Stepwise redesign of an 80-residue minibinder against an IrrE N-terminal-like protein from Lactococcus

The target was the IrrE N-terminal-like domain-containing protein from Lactococcus, possibly one domain of it.

Target sequence: MGDNGLDIDEYLIENNIPIIWAPVDYFERGSYIPICDEFPNGAIIVRLGMSSHETRYTKIHETTHISEGAQILELNFSSKHSKNEFIANSAIIREEVPRFIEENENCLEYATAARLCERLSLDYDTYYDIAKEEIEDYVGKNYGVYPHFRLWGW

Starting minibinder sequence: MSLIEEVEKKLKKFGPEAKELFEEAIETGDKALAIELVRFLAAKYREIGGESEEDAKEIAKLIRIVLKLFGIEPTFTEEQ

A model of the two together, with the target as the first chain:
């Protein structure tokens, strides 16, 4: 037992979101299938061989990708540790951006979200949006150049 | 022509990647590759959107066939 909020398996059944169990050598812990004719509410992919806790988290994480209602699910299912890690790493990104930009002030096209995530050893897919947003905000305020026009996206 | 050859022919319409994934999955029996093919086809379905009802229906049929060929059954129950 242990989960005091929404039962993820009950949610999947009620919303007609099936699970595809992937073999233990699957590339990722999980993934999702977007909405299509065969899966009118999408589907989640969950790798076999994980602990009960990892399996539950993976189900919630992949279900979050499918729809707007997934934001509510993430709030209800997310562990305190996962949220604390995201908050802590987002703070690290915000603290590092000034130094990162200053080190690249002579060639701002090198100050990309990808390179910032690599520098901080953070997962690009998880942190790309916040890293990009913080870089753009800092450069816009301090250098008067909007990065995603010329210096970033080329 | 065999079912496999018919699927290969139809998959080619949606790109060489789909055909290549299918051929490798068939040759190796690798369910992980079959699952990746299903993900690719679902992404193609979304790219088409409402521009071709016929292509959308064909993709849905191909997904169903691939799932059946590799014994992949979407479920709502915990795997034991």
């Amino acid at each position: 037992m242990g989960d005091n909020g929404l039962d993820i398996d009950e949610y999947l059944i009620e919303n007609n979101i099936p699970i595809i169990w992937a073999p233990v050598d699957y590339f990722e812990r999980g993934s999702y299938i977007p909405i299509c004719d065969e899966f009118p509410n999408g589907a989640i992919i969950v790798r076999l061989g994980m602990s009960s806790h990892e399996t539950r988290y993976t189900k919630i994480h992949e279900t979050t990708h499918i729809s707007e209602g997934a934001q509510i699910l993430e709030l209800n299912f997310s562990s305190k540790h996962s949220k604390n890690e995201f908050i802590a790493n987002s703070a690290i990104i915000r603290e590092e951006v000034p130094r990162f930009i200053e080190e690249n002030e002579n060639c701002l096209e090198y100050a990309t979200a990808a390179r910032l995530c690599e520098r901080l050893s953070l997962d690009y897919d998880t942190y790309y949006d916040i890293a990009k947003e913080e870089i753009e905000d800092y450069v816009g305020k301090n250098y008067g150049v909007y990065p995603h026009f010329r210096l970033w996206g080329w | 022509m065999s079912l496999i050859e018919e699927v290969e022919k139809k998959l080619k319409k949606f790109g060489p990647e789909a055909k290549e994934l299918f051929e490798e999955a068939i040759e190796t029996g690798d369910k992980a590759l079959a699952i990746e093919l299903v993900r690719f086809l679902a992404a193609k379905y979304r790219e088409i959107g409402g521009e071709s009802e016929e292509d959308a229906k064909e993709i849905a049929k191909l997904i169903r066939i691939v799932l059946k060929l590799f014994g992949i059954e979407p479920t709502f129950t915990e795997e034991q």

All structures and outcomes reported here were computed by predictive models; none was measured in an experiment.

The first round tested A60Y, on helix 4 of the binder. Incorporating A60Y was predicted not to alter affinity, so the starting design remained the parent. A60 had sat close to the target's D37 and E38 with little real contact, whereas Y60 lay against both. The larger aromatic ring therefore added surface contact, but this probably counted for little at a spot where the target presents two acidic side chains.

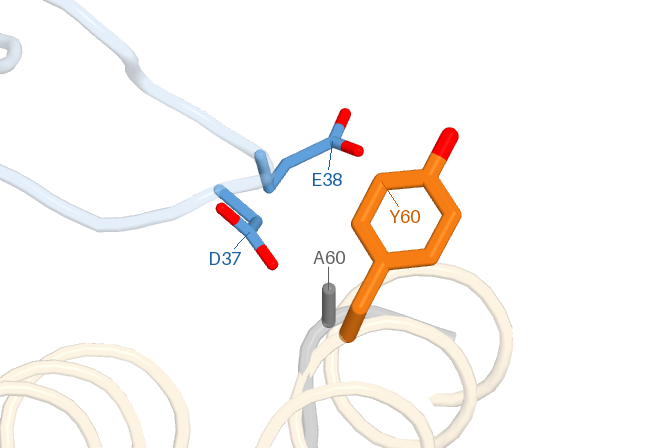
Close-up of A60Y, with the old side chain in gray, the new one in orange and the target's D37 and E38 in blue. Dashes in these pictures mark polar contacts in a single prediction; some don't hold up in repeat predictions, and the text doesn't count them.

Round two turned to helix 3 of the binder. Binding was evaluated for Y45K, which was predicted to hurt it, and the mutation was dropped. In the parent, Y45 packed on the target's C36 and D37 and hydrogen-bonded to D37. K45 still packed on D37 and formed a salt bridge with it, but contact with C36 was gone. Binder residues R46 and E79 also lost their packing on P34 and W21. A likely reason is that the new charge pairing did not make up for the lost aromatic surface.

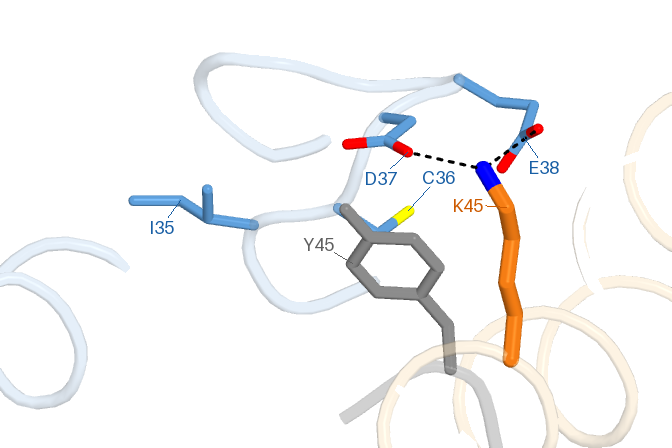
Close-up of Y45K, with the target's I35, C36, D37 and E38 drawn.

Round three changed the binder's C-terminal loop. Against the target, the T77K variant was predicted to perform far better than the parent, and it became the new parent. T77 had made only marginal contact with the target's W21. In the new model, the backbone of K77 hydrogen-bonded to W21, and the side chain of the neighboring E79 hydrogen-bonded to the backbone of G49. Neither bond involves the lysine side chain, so the contacts show a better-seated loop without explaining why lysine in particular should favor it.

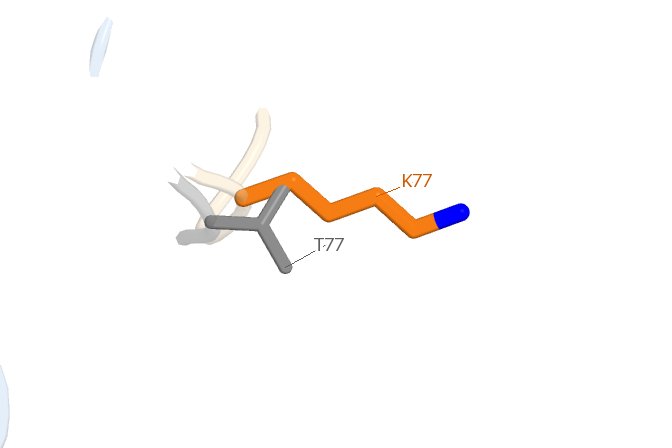
Close-up of T77K, where no target residue is close enough to be drawn.

Round four combined two loop mutations, I72V and E79L, on the T77K parent. What the pair did to binding, by prediction, was weaken it, and neither was kept. V72 nearly lost the packing that I72 had made on the target's I20, as might be expected of a shorter side chain. L79 still packed on W21 and L48 but could not keep E79's hydrogen bond to the backbone of G49. Binder residue A60 also lost contact with D37. Because the mutations were made together, the loss cannot be assigned to either one.

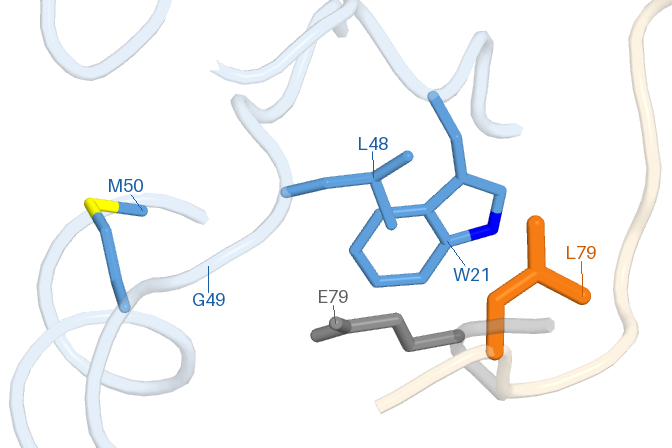
Close-up of E79L, with the target's W21, L48, G49 and M50 drawn.

Round five returned to helix 3 with E36Q. The variant was scored against the parent, and its predicted binding was judged better, so E36Q was carried forward alongside T77K. E36 had hydrogen-bonded to the target's Y26 and packed on Y26 and F27; Q36 kept only the packing on F27. Nearby, A32 gained packing on P23 and D25, and V38 on I33, while R39 lost its hydrogen bonds to S31 and the backbone of Y32. The gain despite lost bonds may reflect the removal of a negative charge near a stretch of target that carries D25 and E28.

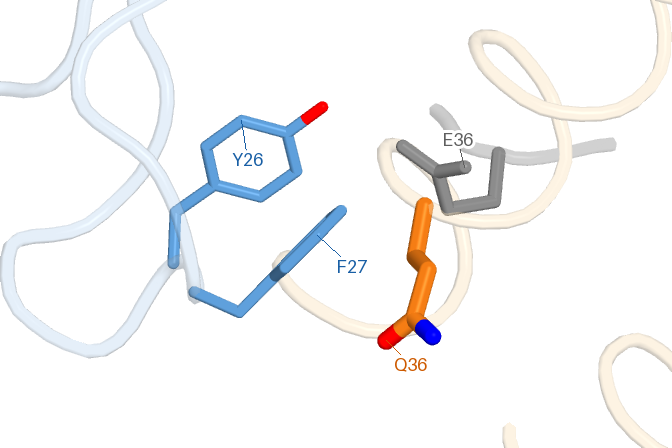
Close-up of E36Q, with the target's Y26 and F27 drawn.

Round six tested I48K, further along helix 3. What I48K did, basically, was reduce predicted binding by a wide margin, and the parent stood. Neither I48 nor K48 touched the target steadily. Elsewhere the changes were mixed: Q36 gained packing on Y26 and A42 on P34, while A32 lost D25, R39 lost F27 and Y45 lost P34. These small exchanges do not account for so large a drop.

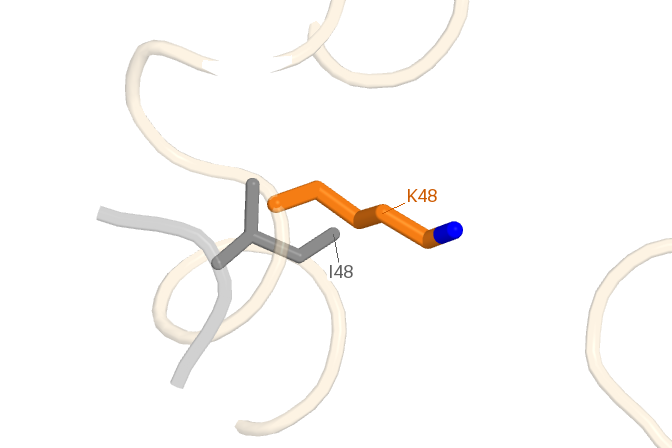
Close-up of I48K, where no target residue is close enough to be drawn.

Round seven examined D30H, in the loop just before helix 3. Incorporating D30H was predicted to reduce affinity greatly, and the mutation was not retained. D30 lies near the target's D25, a pairing of like charges that looks unfavorable on paper. H30 removed that repulsion but made no steady contact of its own. A32 moved off P23 and D25 and onto Y26, and R39 lost F27. The contacts do not explain the size of the loss, though they do show that relieving an apparent charge clash was not enough to help.

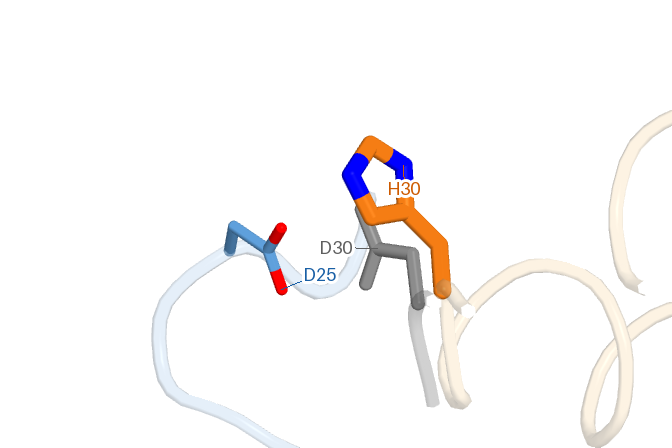
Close-up of D30H, with the target's D25 drawn.

Round eight placed a large aromatic residue in the C-terminal loop. Binding was evaluated for P74Y, which was predicted to hurt it badly, and P74 was kept. P74 packed on the target's P18 and I20. Y74 held both contacts, added packing on E38 and F39, and hydrogen-bonded to E38. The binder as a whole, however, shifted on the target, and on helix 3 A32 lost P23 and D25 while V38 lost I33. One plausible reading is that the bulk of tyrosine gained contacts locally at the cost of the better overall placement.

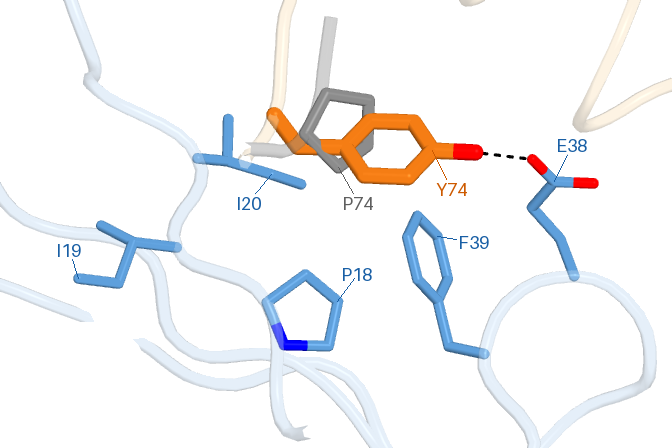
Close-up of P74Y, with the target's P18, I19, I20, E38 and F39 drawn.

Round nine revisited the loop with E79P. Against the target, the E79P variant was predicted to perform on par with the parent, which was left unchanged. E79 made little contact with the target's W21 in this parent. P79 packed on both W21 and L48, and its neighbors F76 and E78 gained packing on L12 and W21. The extra nonpolar contact brought no predicted gain, so contact at this edge of the interface seems to be worth little by itself.

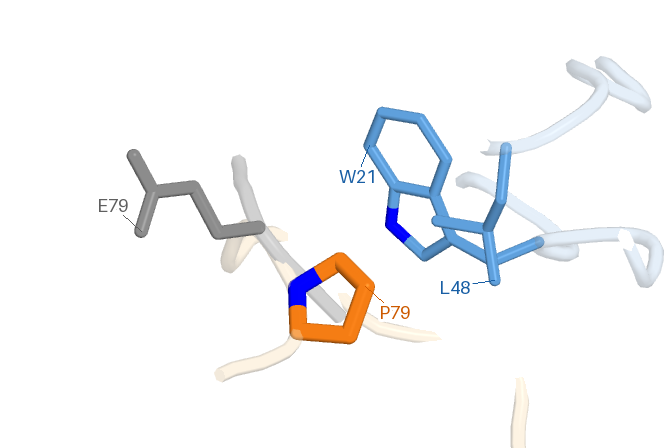
Close-up of E79P, with the target's W21 and L48 drawn.

Round ten paired A60G on helix 4 with T75S in the loop. What the pair did to binding, by prediction, was weaken it severely, and both were discarded. A60 had packed on the target's C36 and E38, while G60, lacking a side chain, came only marginally near D37. S75 kept the backbone-to-backbone hydrogen bond that T75 made with I19. The binder also shifted on the target, with A32 and V38 losing contacts on helix 3. Lost packing at position 60 may have contributed, but the two mutations were not tested apart.

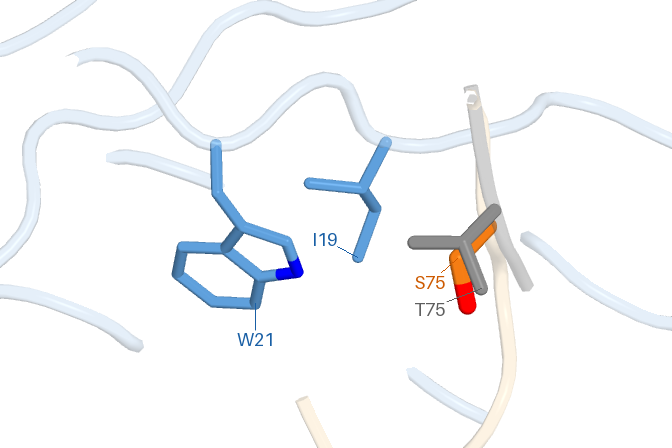
Close-up of T75S, with the target's I19 and W21 drawn.

Round eleven tested Y45F together with E47Q, both on helix 3. The double variant was scored against the parent, and its predicted binding was judged far worse, so Y45 and E47 stayed. F45 kept the packing on the target's P34 and C36 and added I35. Q47 lost a slight contact with L73. Around them, R39 lost F27, R46 lost Y32 and A60 lost E38. Since the ring at position 45 kept its contacts, local packing does not explain the result, and the roles of the two mutations cannot be separated.

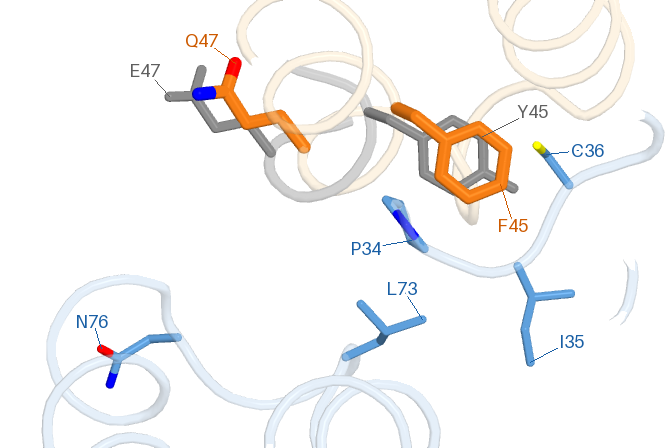
Close-up of Y45F and E47Q, with the target's P34, I35, C36, L73 and N76 drawn.

Round twelve combined R39T with I48K, which had already been tried alone. What the pair did, basically, was leave predicted binding as it was, and the parent did not change. R39 packed on the target's F27 and S31 and formed a salt bridge with E28. T39 gave up that salt bridge, hydrogen-bonded to Y26 and packed on S31. K48 again made no steady contact. The new hydrogen bond may have offset the lost charge pairing, but why I48K did no harm in this company is unclear.

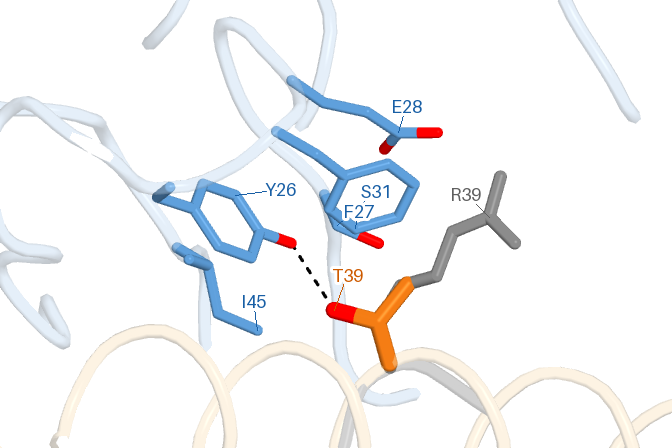
Close-up of R39T, with the target's Y26, F27, E28, S31 and I45 drawn.

Round thirteen changed a loop residue beyond helix 3. Incorporating E51R was predicted not to alter affinity, and E51 was kept. Neither E51 nor R51 made steady contact with the target, so even a full reversal of charge had little to act on. The one recorded loss was F76's packing on I13, in the distant C-terminal loop, and it came without a predicted penalty.

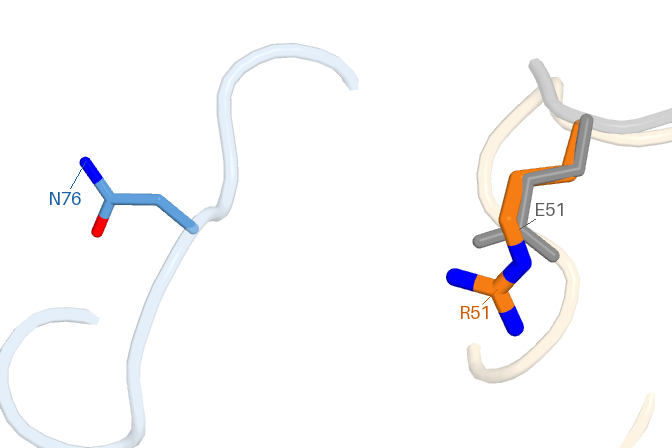
Close-up of E51R, with the target's N76 drawn.

Round fourteen made another substitution at position 79. Binding was evaluated for E79R, which was predicted to hurt it, and the parent remained in place. R79 packed on the target's W21, which E79 had only approached. At the same time, the backbone of K77 lost its hydrogen bond to W21, and F76 lost I13. The broken backbone bond is the likelier cause, since the loss of F76's contact with I13 had carried no cost with E51R.

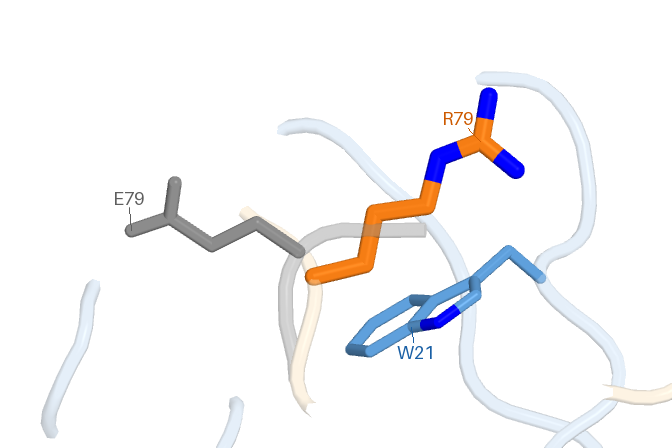
Close-up of E79R, with the target's W21 drawn.

Round fifteen paired R39T with E78P in the C-terminal loop. Against the target, the double variant was predicted to perform better than the parent, and both mutations were carried forward. T39 exchanged the salt bridge with E28 for a hydrogen bond to Y26 and kept packing on F27. E78 had formed a salt bridge with the target's K59 but also sat near D9, a like charge. P78 packed on D9, and its backbone hydrogen-bonded to K59. Relief of the repulsion from D9 may have helped, although the pair's gain cannot be divided between its members.

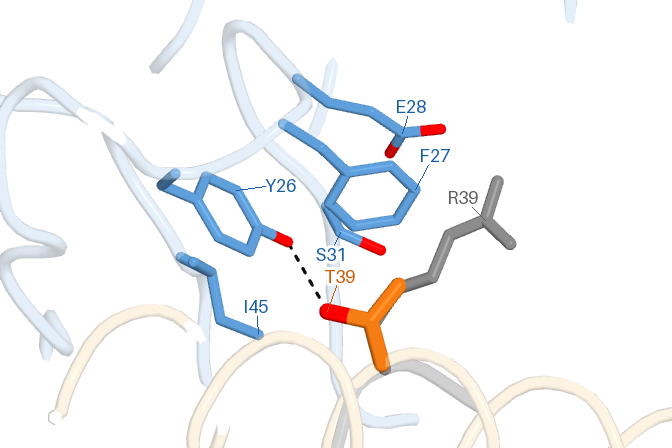
Close-up of R39T, with the target's Y26, F27, E28, S31 and I45 drawn.

Round sixteen tested V38T on helix 3 of this new parent. What V38T did to binding, by prediction, was weaken it, and V38 was retained. Both V38 and T38 packed on the target's I33, but T39 lost its contact with F27 and A42 its contact with I33. A polar hydroxyl in place of a nonpolar group probably suits the greasy surface of I33 less well.

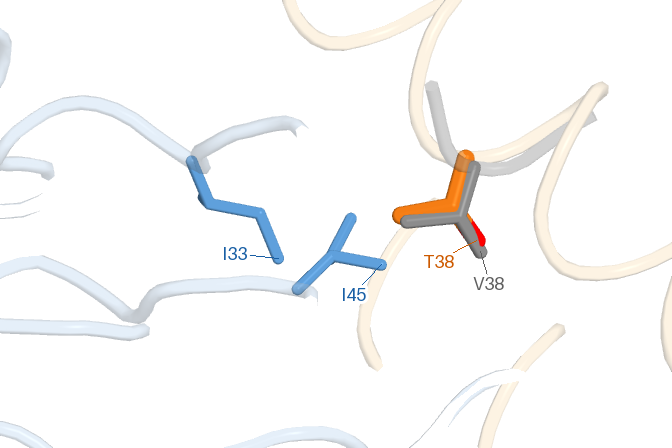
Close-up of V38T, with the target's I33 and I45 drawn.

The best design overall was the one from round fifteen, carrying E36Q, R39T, T77K and E78P. It was predicted to bind far better than the starting design.

Best design sequence: MSLIEEVEKKLKKFGPEAKELFEEAIETGDKALAIQLVTFLAAKYREIGGESEEDAKEIAKLIRIVLKLFGIEPTFKPEQ

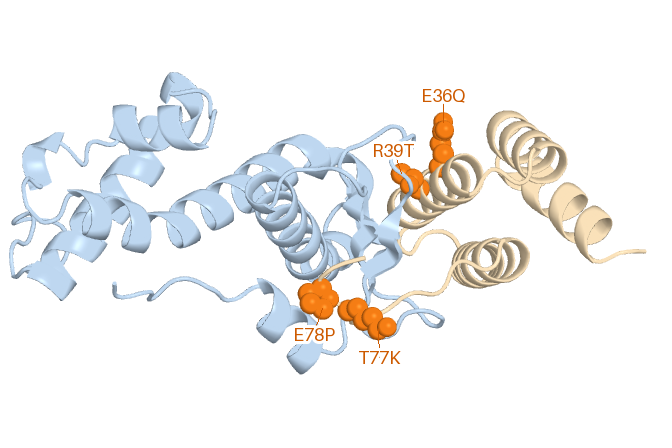
The whole final complex, with the target in pale blue, the binder in pale orange and the side chains that differ from the start shown as orange spheres.

Taken together, the predictions favor a binder that lays a mostly nonpolar helix 3 across the target and anchors its C-terminal loop beside I19 and W21. On helix 3, I35 fills a pocket lined by I20, A22, Y26 and I45, and V38 and A42 meet I33; small or medium nonpolar side chains fit here, and a polar one at position 38 was disfavored. Position 36 favored neutral glutamine over glutamate. Position 39 accepted threonine, though only in paired tests. Position 45 favored tyrosine over lysine, while the case against phenylalanine is clouded by E47Q.

On helix 4, R64 pairs with the acidic E38, and I63 and L67 supply nonpolar contact with F39; none of the three was varied. Position 60 tolerated tyrosine in the starting design, while glycine was tested only alongside T75S, in a variant that did poorly.

In the loop, the predictions favor compact P74, backbone hydrogen bonds from T75 to I19 and from K77 to W21, and lysine at position 77. Proline at position 78 also belongs to the best design, though its own share of the gain is unknown. At position 79, leucine, proline and arginine all met W21, yet none brought improvement, and the leucine result is shared with I72V.

What to avoid, on these predictions, is bulk that shifts the whole binder, as with P74Y, and judging a mutation by its new contacts alone. D30H and I48K also call for caution: each scored far worse alone for reasons the contacts do not show, although I48K was neutral beside R39T.